Client: The target is the ubiquinol-cytochrome c reductase iron-sulfur subunit from Alcanivorax, and the binder is an antibody Fv. H: marks the heavy chain and L: the light chain, each numbered sequentially.
Target sequence: MALEEHSGELRDPDSDVNQQPDYARNAVRSIRDDIFVAVGICTHLGCVPNYEPDGRAEVKHALFFCPCHGSKFDLAGRVFKGVPAPTNLIIPPHQYLGNNVLEIGSDATTS
Starting binder sequence: VH: EVQLQQSGAELVKPGASVKLSCTASGFTISDHQVHWVKQRPEQGLEWIGRIRPSDGDTKYDPKFQGKATITADTSSNSAYLQLSSLTSEDTAVYYCSRRSKKGRLDYWGQGTLVTVSA VL: DIQMTQSPSSLSASLGGKVTITCKASQDLRNYLAWYQHKPGKGPRLLIHYASRLEPGIPSRFSGSGSGRDYSFSISNLEPEDIATYYCLQSDIGYTFGGGTKLEIK

Folding the sequences together gives this model.
Amino acid sequence: MALEEHSGELRDPDSDVNQQPDYARNAVRSIRDDIFVAVGICTHLGCVPNYEPDGRAEVKHALFFCPCHGSKFDLAGRVFKGVPAPTNLIIPPHQYLGNNVLEIGSDATTS
Amino acid sequence: EVQLQQSGAELVKPGASVKLSCTASGFTISDHQVHWVKQRPEQGLEWIGRIRPSDGDTKYDPKFQGKATITADTSSNSAYLQLSSLTSEDTAVYYCSRRSKKGRLDYWGQGTLVTVSA
Amino acid sequence: DIQMTQSPSSLSASLGGKVTITCKASQDLRNYLAWYQHKPGKGPRLLIHYASRLEPGIPSRFSGSGSGRDYSFSISNLEPEDIATYYCLQSDIGYTFGGGTKLEIK
């Protein structure tokens, strides 16, 4: 919803560059709508993006913002146009083992 | 029902240009990408490029830079492939395809034969 | 640029039999490989995505496997409707088709 409203401002809104497992290729880049799992490393030069709930750098909505060189990512980790980072944030392999356990770094395809 | 309907066969002379069309029904092209693929009988399938009709963004395989131009018209729910400076190497069947929201080329047109002949 | 080598280029098999087609990539595809069926006069039909995942509506006698650079596609219990040319497609970096495999049923 909100993610779709600004897709025209994104460098790779359709995730053409494969920065996520196949099961997370969707509008929220997630298995569950309520939990977002990403590698917290900016794809430019490896700084840590900050969560900015009130917006930053001309964006009026919540985003992830890399303080090193100003790269911007939406709440699905998709990179904005006109920033140094070339690709979306990496979504690692992950799976839910029941409702209360999240395993990161492996999934059914790696076992 | 999702369909991609392509324009009819073309017989054209070397040096000319041609513009092929791909009209979608059952979905809105501005919600997807449209991809173009060339099929030569002896060499199989080659990806040409794609357009994102929502903002007009295009990407091309380097082999088709300068040869192919992909456009879209959201009001007619159509995408187009223009081929310029035609040679015998451009004789092929050209397909359009939809990229699904999950990233798959899942629906394809029937193909358009372009024959380049003196 | 990723190069794709598909083998064999053509194949003949009996009804009810099994065939296997392979694709080898010049680098790790991270399972971003699909298999298509192509019949004359029609557009390609997506059978398998992400190396091994069947598309909805595709019979389970079609299967895919492999990882890294080496991928395989099999059809079990061959039927007359399986006469076609089959292609792999890598979509990890850009899009590159294999050379195709023409299947005939004798």
């Amino acid at each position: 919803m909100a993610l779709e409203e600004h897709s025209g401002e994104l460098r790779d809104p359709d995730s053409d560059v494969n920065q996520q497992p196949d099961y997370a290729r969707n509008a929220v880049r997630s298995i569950r709508d309520d939990i977002f799992v990403a590698v917290g490393i900016c794809t430019h030069l490896g700084c840590v993006p900050n969560y900015e709930p009130d917006g930053r750098a001309e964006v009026k909505h919540a985003l992830f913002f890399c303080p090193c060189h100003g790269s911007k990512f939406d709440l699905a980790g998709r990179v904005f146009k006109g920033v140094p980072a070339p690709t979306n944030l990496i979504i690692p392999p992950h799976q839910y083992l029941g409702n209360n356990v999240l395993e990161i770094g492996s999934d059914a395809t790696t076992s | 029902e999702v369909q991609l309907q392509q324009s009819g066969a073309e017989l054209v002379k070397p040096g000319a240009s041609v513009k092929l069309s791909c009209t979608a029904s059952g979905f809105t092209i501005s919600d997807h990408q449209v991809h173009w693929v060339k099929q030569r009988p002896e060499q199989g399938l080659e990806w040409i490029g794609r357009i994102r009709p929502s903002d007009g963004d295009t990407k091309y395989d380097p082999k088709f830079q300068g040869k192919a131009t992909i456009t879209a018209d959201t009001s007619s729910n159509s995408a187009y492939l223009q081929l310029s400076s035609l040679t015998s190497e451009d004789t092929a069947v050209y397909y359009c395809s939809r990229r699904s929201k999950k990233g798959r080329l899942d629906y394809w047109g029937q193909g358009t034969l372009v024959t380049v002949s003196a | 640029d990723i190069q794709m080598t598909q083998s064999p280029s053509s194949l003949s098999a009996s009804l009810g039999g099994k065939v296997t087609i392979t694709c080898k990539a010049s680098q790790d595809l991270r399972n971003y490989l699909a298999w298509y069926q192509h019949k004359p006069g029609k557009g390609p039909r997506l059978l398998i995505h992400y190396a091994s995942r069947l598309e909805p509506g595709i019979p389970s006698r079609f299967s895919g496997s492999g990882s890294g650079r080496d991928y395989s596609f099999s059809i079990s219990n061959l039927e007359p409707e399986d006469i076609a040319t089959y292609y792999c497609l890598q979509s990890d970096i850009g899009y590159t088709f294999g050379g195709g495999t023409k299947l005939e049923i004798k």
Every structure and every binding outcome discussed here is computed, not measured.

Client: Take the first variant, with two mutations in heavy-chain CDR3: H:arginine 99 to histidine and H:lysine 102 to aspartate. Do they improve binding, or are they a liability?

Consultant: They're a liability, and a large one by prediction. In the baseline, H:Arg99 forms a salt bridge with target Asp16 and hydrogen-bonds to the backbone of target Asp14, while H:Lys102 uses its own backbone to hydrogen-bond target Arg25. The variant's model gives no reliable placement for either new residue. A likely reason is charge: this part of the target is acidic, and the pair trades strong positive charge for a weaker base and an acid. The starting design stays the baseline.

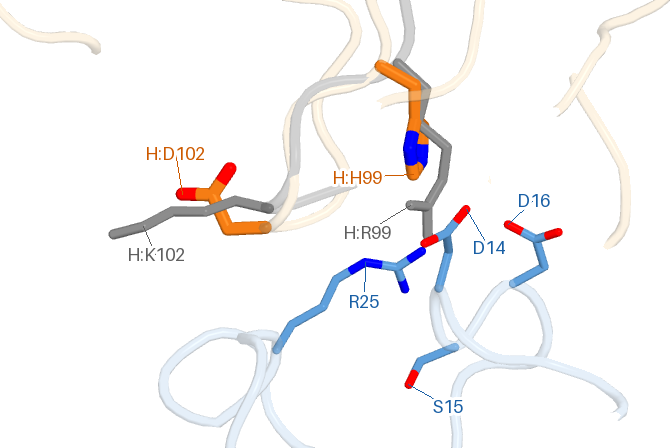
H:arginine 99 to histidine and H:lysine 102 to aspartate near target Asp14, Ser15, Asp16 and Arg25, with the old side chains gray, the new ones orange and the target blue. In every panel, a dashed line is a polar contact in that particular model; only those that persist from model to model count as bonds in the text.

Client: Which direction does binding move with H:lysine 102 to arginine plus L:aspartate 92 to serine, in light-chain CDR3?

Consultant: Downward, and sharply, in the prediction. Both original residues reach the target through their backbones: H:Lys102 to target Arg25, L:Asp92 to target Asn18. A side-chain swap needn't cost either bond, and arginine even keeps the positive charge. Neither new residue is placed dependably, so the contacts don't explain the size of the drop. The baseline is unchanged.

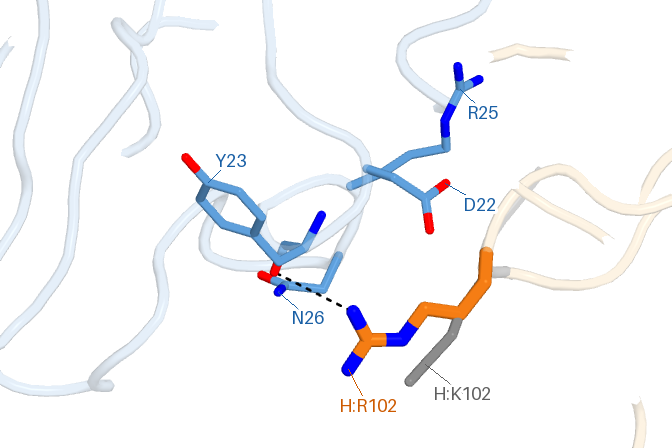
H:lysine 102 to arginine, with target Asp22, Tyr23, Arg25 and Asn26.

Client: Is L:tyrosine 32 to tryptophan, in CDR1, together with L:aspartate 92 to lysine, expected to increase the affinity of the binder for the target?

Consultant: Yes, a clear increase is expected. L:Tyr32 packs on target Asn18 and hydrogen-bonds to the backbone of Gln20. L:Trp32 keeps both contacts and also packs on target Pro21, Asp22 and Arg25. L:Lys92 still pairs backbone to backbone with target Asn18. Elsewhere, H:Arg52 trades packing on target Pro13 for a salt bridge with Asp14, while H:Asp55 loses its salt bridge with target Lys81. The larger aromatic surface probably helps, though the lysine may share the credit. This variant becomes the baseline.

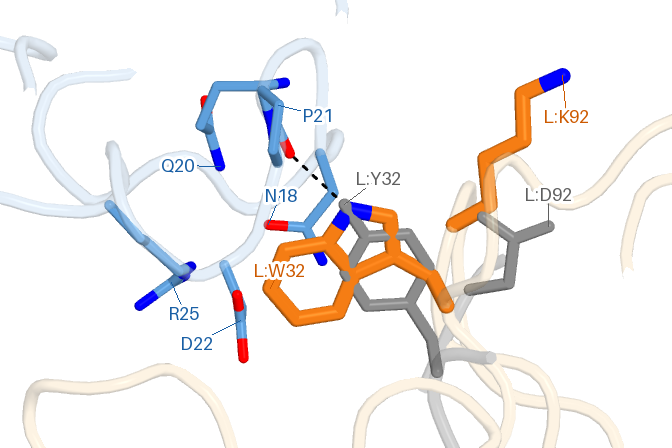
L:tyrosine 32 to tryptophan and L:aspartate 92 to lysine, with target Asn18, Gln20, Pro21, Asp22 and Arg25.

Client: On that new baseline, in what direction, if any, would L:tyrosine 50 to leucine, in CDR2, and L:serine 91 to glutamate, in CDR3, move binding to the target?

Consultant: Downward, by a wide predicted margin. L:Tyr50 packs on target Pro21 and Asp22, and L:Ser91 makes a backbone hydrogen bond to target Asn18. Neither replacement settles into a trustworthy position. The pair removes an aromatic ring and adds negative charge near an acidic stretch, and either could plausibly hurt. The baseline stands.

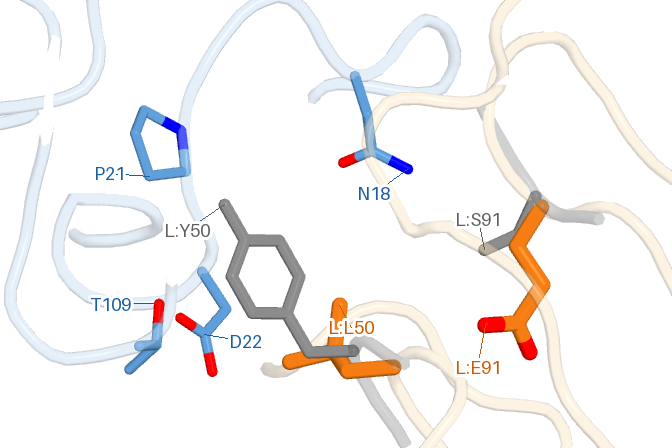
L:tyrosine 50 to leucine and L:serine 91 to glutamate, with target Asn18, Pro21, Asp22 and Thr109.

Client: What's the binding outcome of H:arginine 52 to lysine, in CDR2, combined with L:tryptophan 32 to tyrosine?

Consultant: A large predicted reduction. H:Arg52 holds a salt bridge with target Asp14, and L:Trp32 spreads across target Asn18, Gln20, Pro21, Asp22 and Arg25. The new residues can't be positioned with confidence. Lysine keeps the positive charge, so the smaller aromatic at L:32 is the easier suspect, but the two effects aren't separated. The baseline keeps its arginine and tryptophan.

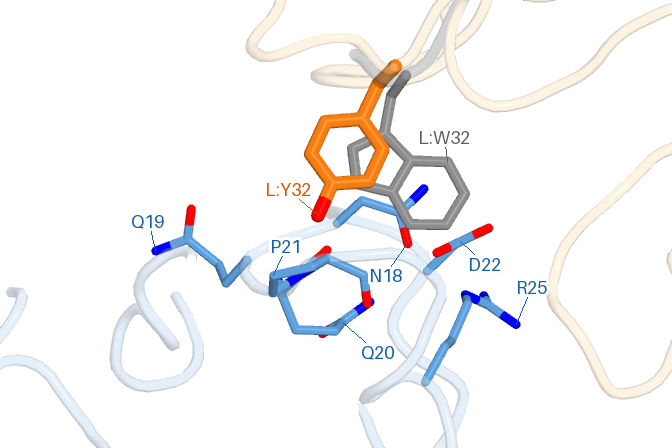
L:tryptophan 32 to tyrosine, laid onto the earlier design's pose, with target Asn18, Gln19, Gln20, Pro21, Asp22 and Arg25.

Client: Explain how L:tryptophan 32 to tyrosine with L:lysine 92 to serine changes binding to the target.

Consultant: It erodes binding, heavily, according to the prediction. The tryptophan's broad packing is at stake again, along with L:Lys92, whose backbone pairs with that of target Asn18. The model doesn't fix either new side chain in place. Less aromatic surface and less positive charge beside an acidic region would fit the result, with no way to divide the blame. The baseline holds.

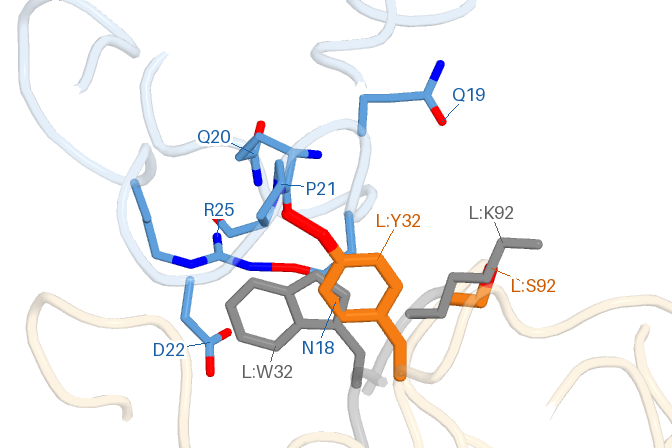
L:tryptophan 32 to tyrosine and L:lysine 92 to serine, with target Asn18, Gln19, Gln20, Pro21, Asp22 and Arg25.

Client: Now a single mutation: does H:arginine 52 to methionine improve binding, or is it a liability?

Consultant: It's a liability, a clear one in the prediction. H:Arg52 forms a salt bridge with target Asp14; H:Met52 still packs on that aspartate but can't pair with its charge. Since nothing else changes, the loss belongs to this position, and the missing positive charge is the likely reason. The baseline retains arginine.

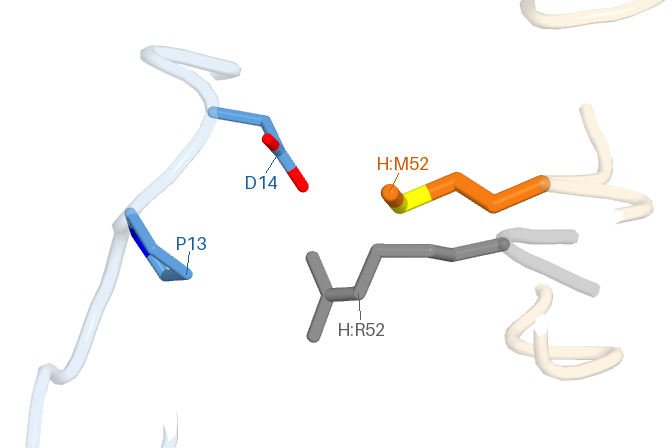
H:arginine 52 to methionine, with target Pro13 and Asp14.

Client: Which direction does binding move with H:glycine 103 to serine, in CDR3, and L:tyrosine 50 to isoleucine?

Consultant: Downward, and steeply, by prediction. H:Gly103 makes only slight contact with target Arg25, whereas L:Tyr50 packs on target Pro21 and Asp22. Neither new residue has a dependable modelled position. Losing the aromatic ring is the likelier problem, given how little the glycine touches, but the serine isn't cleared. The baseline remains.

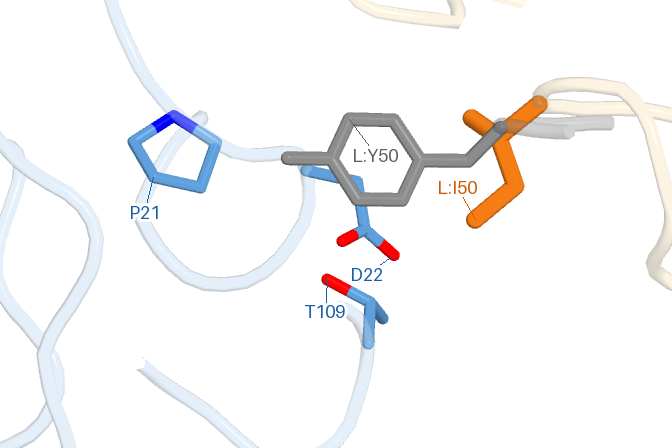
L:tyrosine 50 to isoleucine, with target Pro21, Asp22 and Thr109.

Client: Is L:glycine 94 to leucine, in CDR3, expected to increase the affinity of the binder for the target?

Consultant: Yes, a clear increase is expected. L:Gly94 only grazes target Asp16. L:Leu94 packs on it, and the two backbones now hydrogen-bond. This mutation stands alone, so the gain is its own, probably because leucine supplies a side chain where glycine has none. It joins the baseline.

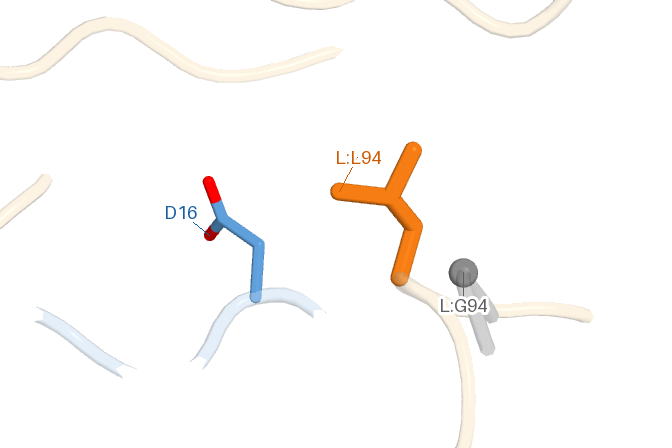
L:glycine 94 to leucine, with target Asp16.

Client: With leucine 94 in place, in what direction, if any, would H:arginine 99 to asparagine and L:serine 91 to isoleucine move binding to the target?

Consultant: Downward, clearly, in the prediction. H:Arg99 bridges to target Asp14 and Asp16, while H:Asn99 finds no lasting contact. L:Ile91 keeps the backbone hydrogen bond to target Asn18, and L:Lys92 gains hydrogen bonds to Gln19 and the backbone of Asn18. Those gains evidently don't compensate. The lost charge at H:99 is the likely cause, though isoleucine may contribute. The baseline is kept.

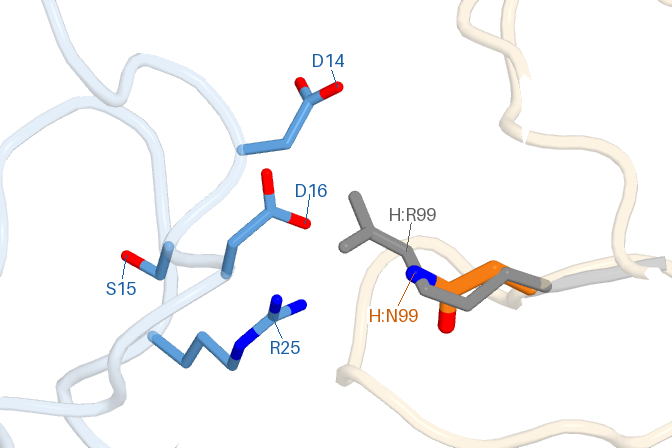
H:arginine 99 to asparagine, with target Asp14, Ser15, Asp16 and Arg25.

Client: What's the binding outcome of two neighbouring CDR1 mutations, L:arginine 30 to methionine and L:asparagine 31 to arginine?

Consultant: A clear predicted improvement. L:Arg30 packs on target Ile90; L:Met30 packs on Gln19 and Gln20 instead. L:Asn31 hardly meets target Thr109, but L:Arg31 packs on it. L:Lys92 also gains packing on target Asn18, plus hydrogen bonds to that residue's backbone and to Gln19. The longer side chain at L:31 may extend the contact, but the pair shares the credit. Both mutations enter the baseline.

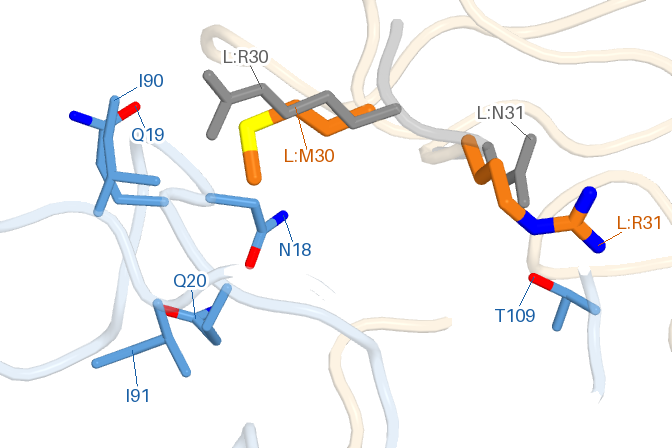
L:arginine 30 to methionine and L:asparagine 31 to arginine, with target Asn18, Gln19, Gln20, Ile90, Ile91 and Thr109.

Client: Explain how L:arginine 31 to asparagine and L:leucine 94 to glycine change binding to the target.

Consultant: They erode it, clearly, by prediction. L:Asn31 loses the packing on target Thr109, and L:Gly94 falls back to a faint touch on Asp16. Further off, H:Gln33 loses its hydrogen bond to target Asp14, H:Arg99 its salt bridge with Asp14, and L:Ile93 its packing on Val17. Smaller side chains probably leave less contact; the glycine result agrees with the earlier gain from leucine alone. The baseline stays.

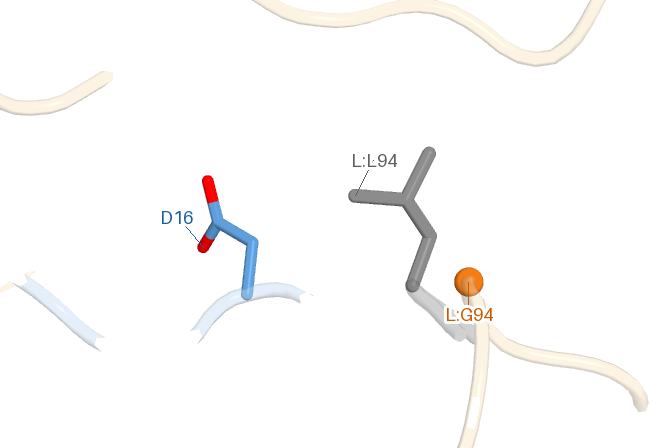
L:leucine 94 to glycine, with target Asp16.

Client: Do H:arginine 52 to isoleucine and H:lysine 101 to proline, in CDR3, improve binding, or are they a liability?

Consultant: They're a liability, a severe one in the prediction. H:Ile52 loses the salt bridge with target Asp14 and finds no steady contact. H:Pro101 keeps its backbone hydrogen bond to target Arg25. H:Gln33 and H:Arg99 also lose hydrogen bonds to Asp14, while L:Arg31 gains one to the backbone of Thr109. An uncharged side chain facing Asp14 is a likely cause, in line with the methionine result, but proline's share is unknown. The baseline doesn't move.

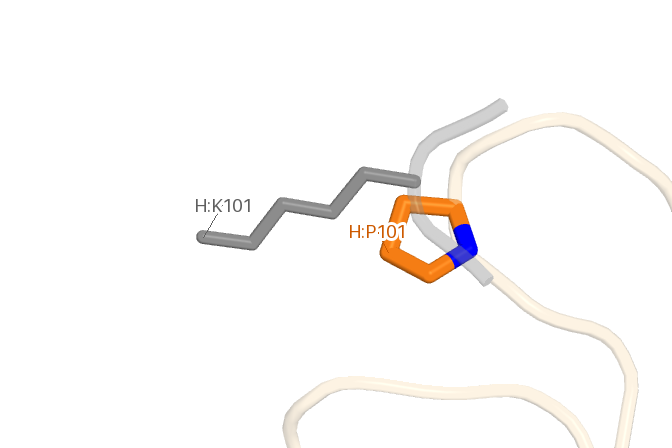
H:lysine 101 to proline, with no target residue close enough to be drawn.

Client: Which direction does binding move with H:glycine 103 to glutamate and L:methionine 30 to histidine?

Consultant: Downward, clearly, by prediction. H:Glu103 packs on target Arg25 and forms a salt bridge with it, which looks favorable. L:His30, however, loses methionine's packing on target Gln19 and Gln20. That loss may outweigh the new bridge, but the contacts alone don't settle it. The baseline is retained.

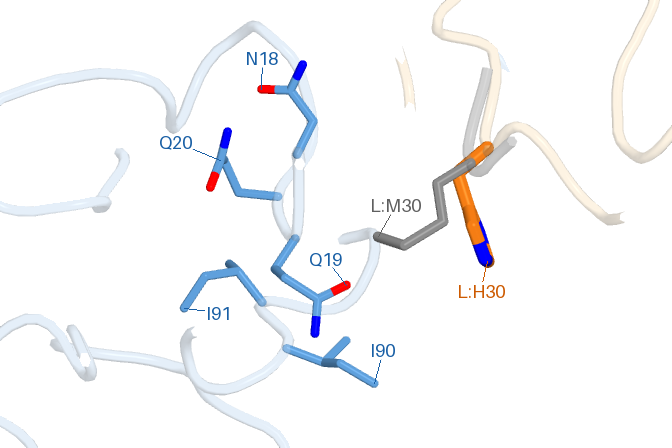
L:methionine 30 to histidine, with target Asn18, Gln19, Gln20, Ile90 and Ile91.

Client: Is H:arginine 50 to leucine, in CDR2, with L:tyrosine 50 to phenylalanine, expected to increase the affinity of the binder for the target?

Consultant: No; a clear decrease is expected. H:Arg50 forms a salt bridge with target Asp16, and H:Leu50 has no steady contact. H:Lys59 picks up a bridge to Asp16, but L:Leu94 stops packing there. L:Phe50 still packs on target Pro21 and Asp22, so the lost charge at H:50 is the likelier culprit, without proof that phenylalanine is harmless. The baseline continues.

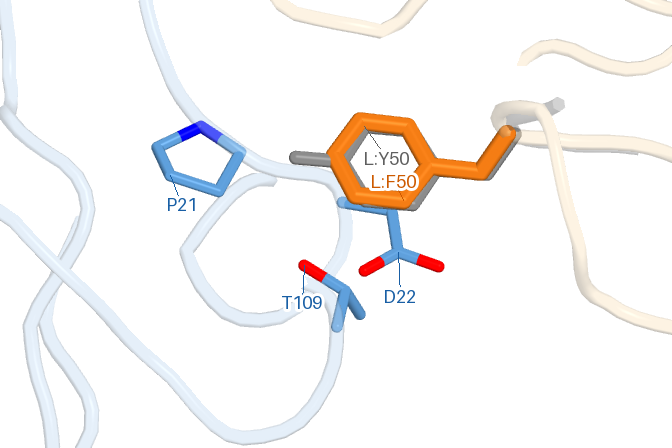
L:tyrosine 50 to phenylalanine, with target Pro21, Asp22 and Thr109.

Client: In what direction, if any, would H:lysine 102 to histidine and L:tyrosine 50 to lysine move binding to the target?

Consultant: Downward, with a large predicted loss. In this baseline H:Lys102 has only a marginal contact with target Arg25, while L:Tyr50 packs on Pro21 and Asp22. The model commits to no position for either replacement. Lysine could offer charge to Asp22, yet that seemingly doesn't replace an aromatic ring, if L:50 is the cause. The baseline survives.

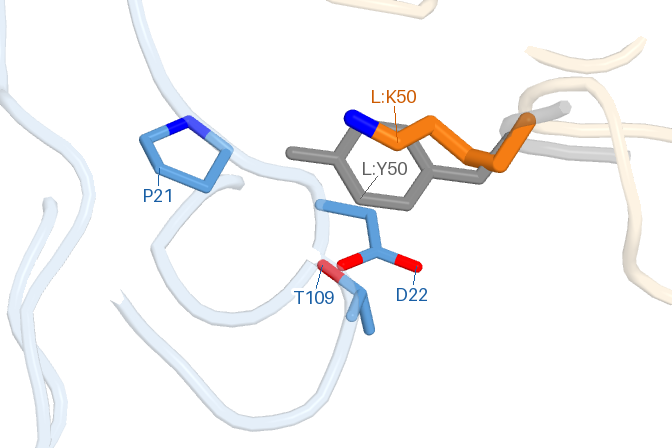
L:tyrosine 50 to lysine, with target Pro21, Asp22 and Thr109.

Client: What's the binding outcome of H:glutamine 33 to asparagine, in CDR1, and L:tyrosine 50 to asparagine?

Consultant: A large predicted reduction. H:Gln33 hydrogen-bonds target Asp14, which the shorter H:Asn33 scarcely reaches. L:Asn50 hydrogen-bonds and packs on target Asp22 but loses Pro21, and L:Arg53 stops packing on Asp22. Smaller side chains at both positions probably cost contact, in shares that can't be separated. The baseline is not replaced.

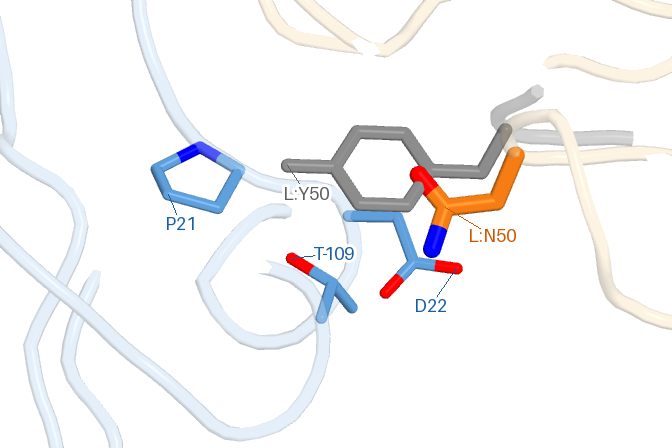
L:tyrosine 50 to asparagine, with target Pro21, Asp22 and Thr109.

Client: Which design is best overall?

Consultant: The baseline carrying L:Met30, L:Arg31, L:Trp32, L:Lys92 and L:Leu94. It is predicted to bind far better than the start, though its modelled interface earns only moderate confidence.
Final binder sequence: VH: EVQLQQSGAELVKPGASVKLSCTASGFTISDHQVHWVKQRPEQGLEWIGRIRPSDGDTKYDPKFQGKATITADTSSNSAYLQLSSLTSEDTAVYYCSRRSKKGRLDYWGQGTLVTVSA VL: DIQMTQSPSSLSASLGGKVTITCKASQDLMRWLAWYQHKPGKGPRLLIHYASRLEPGIPSRFSGSGSGRDYSFSISNLEPEDIATYYCLQSKILYTFGGGTKLEIK

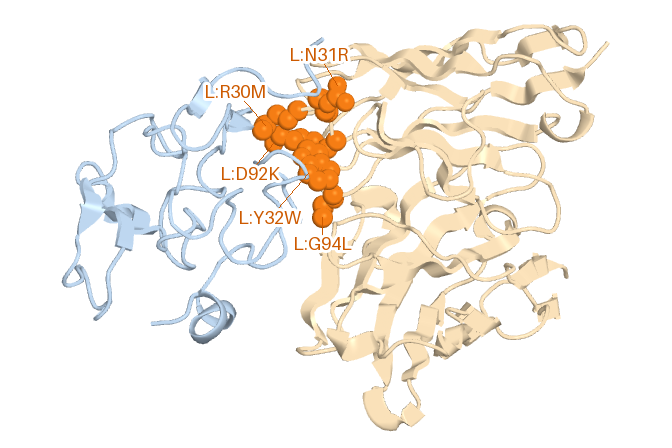
The whole final complex, with the target pale blue, the binder pale orange and the side chains that differ from the start shown as orange spheres.

Client: So what does this target want from a binder?

Consultant: The predictions favor positive charge from the heavy chain against target Asp14 and Asp16. Arginine at H:52 has the firmest support, since methionine alone weakens predicted binding. Arginines at H:50 and H:99 look similarly useful, but their replacements always come with a second mutation. Glutamine at H:33 seems a good length for reaching Asp14, with the same caveat.

From the light chain, the predictions favor broad aromatic packing around target Pro21 and Asp22: tryptophan at L:32 and tyrosine at L:50. Every variant that alters either aromatic of the baseline does worse, though always with a partner change. Leucine at L:94 is better supported, because it helps on its own against Asp16. Lysine at L:92, and methionine and arginine at L:30 and L:31, belong to improved combinations, so their separate worth is open.

What to avoid is uncharged side chains at the heavy-chain arginines, small or non-aromatic ones at L:32 and L:50, and glycine at L:94. Added acids near the target's aspartates are a reasonable worry, but not an isolated finding. And a new contact is no guarantee: the salt bridge from H:Glu103 to target Arg25 appears in a variant that is still predicted to bind less well.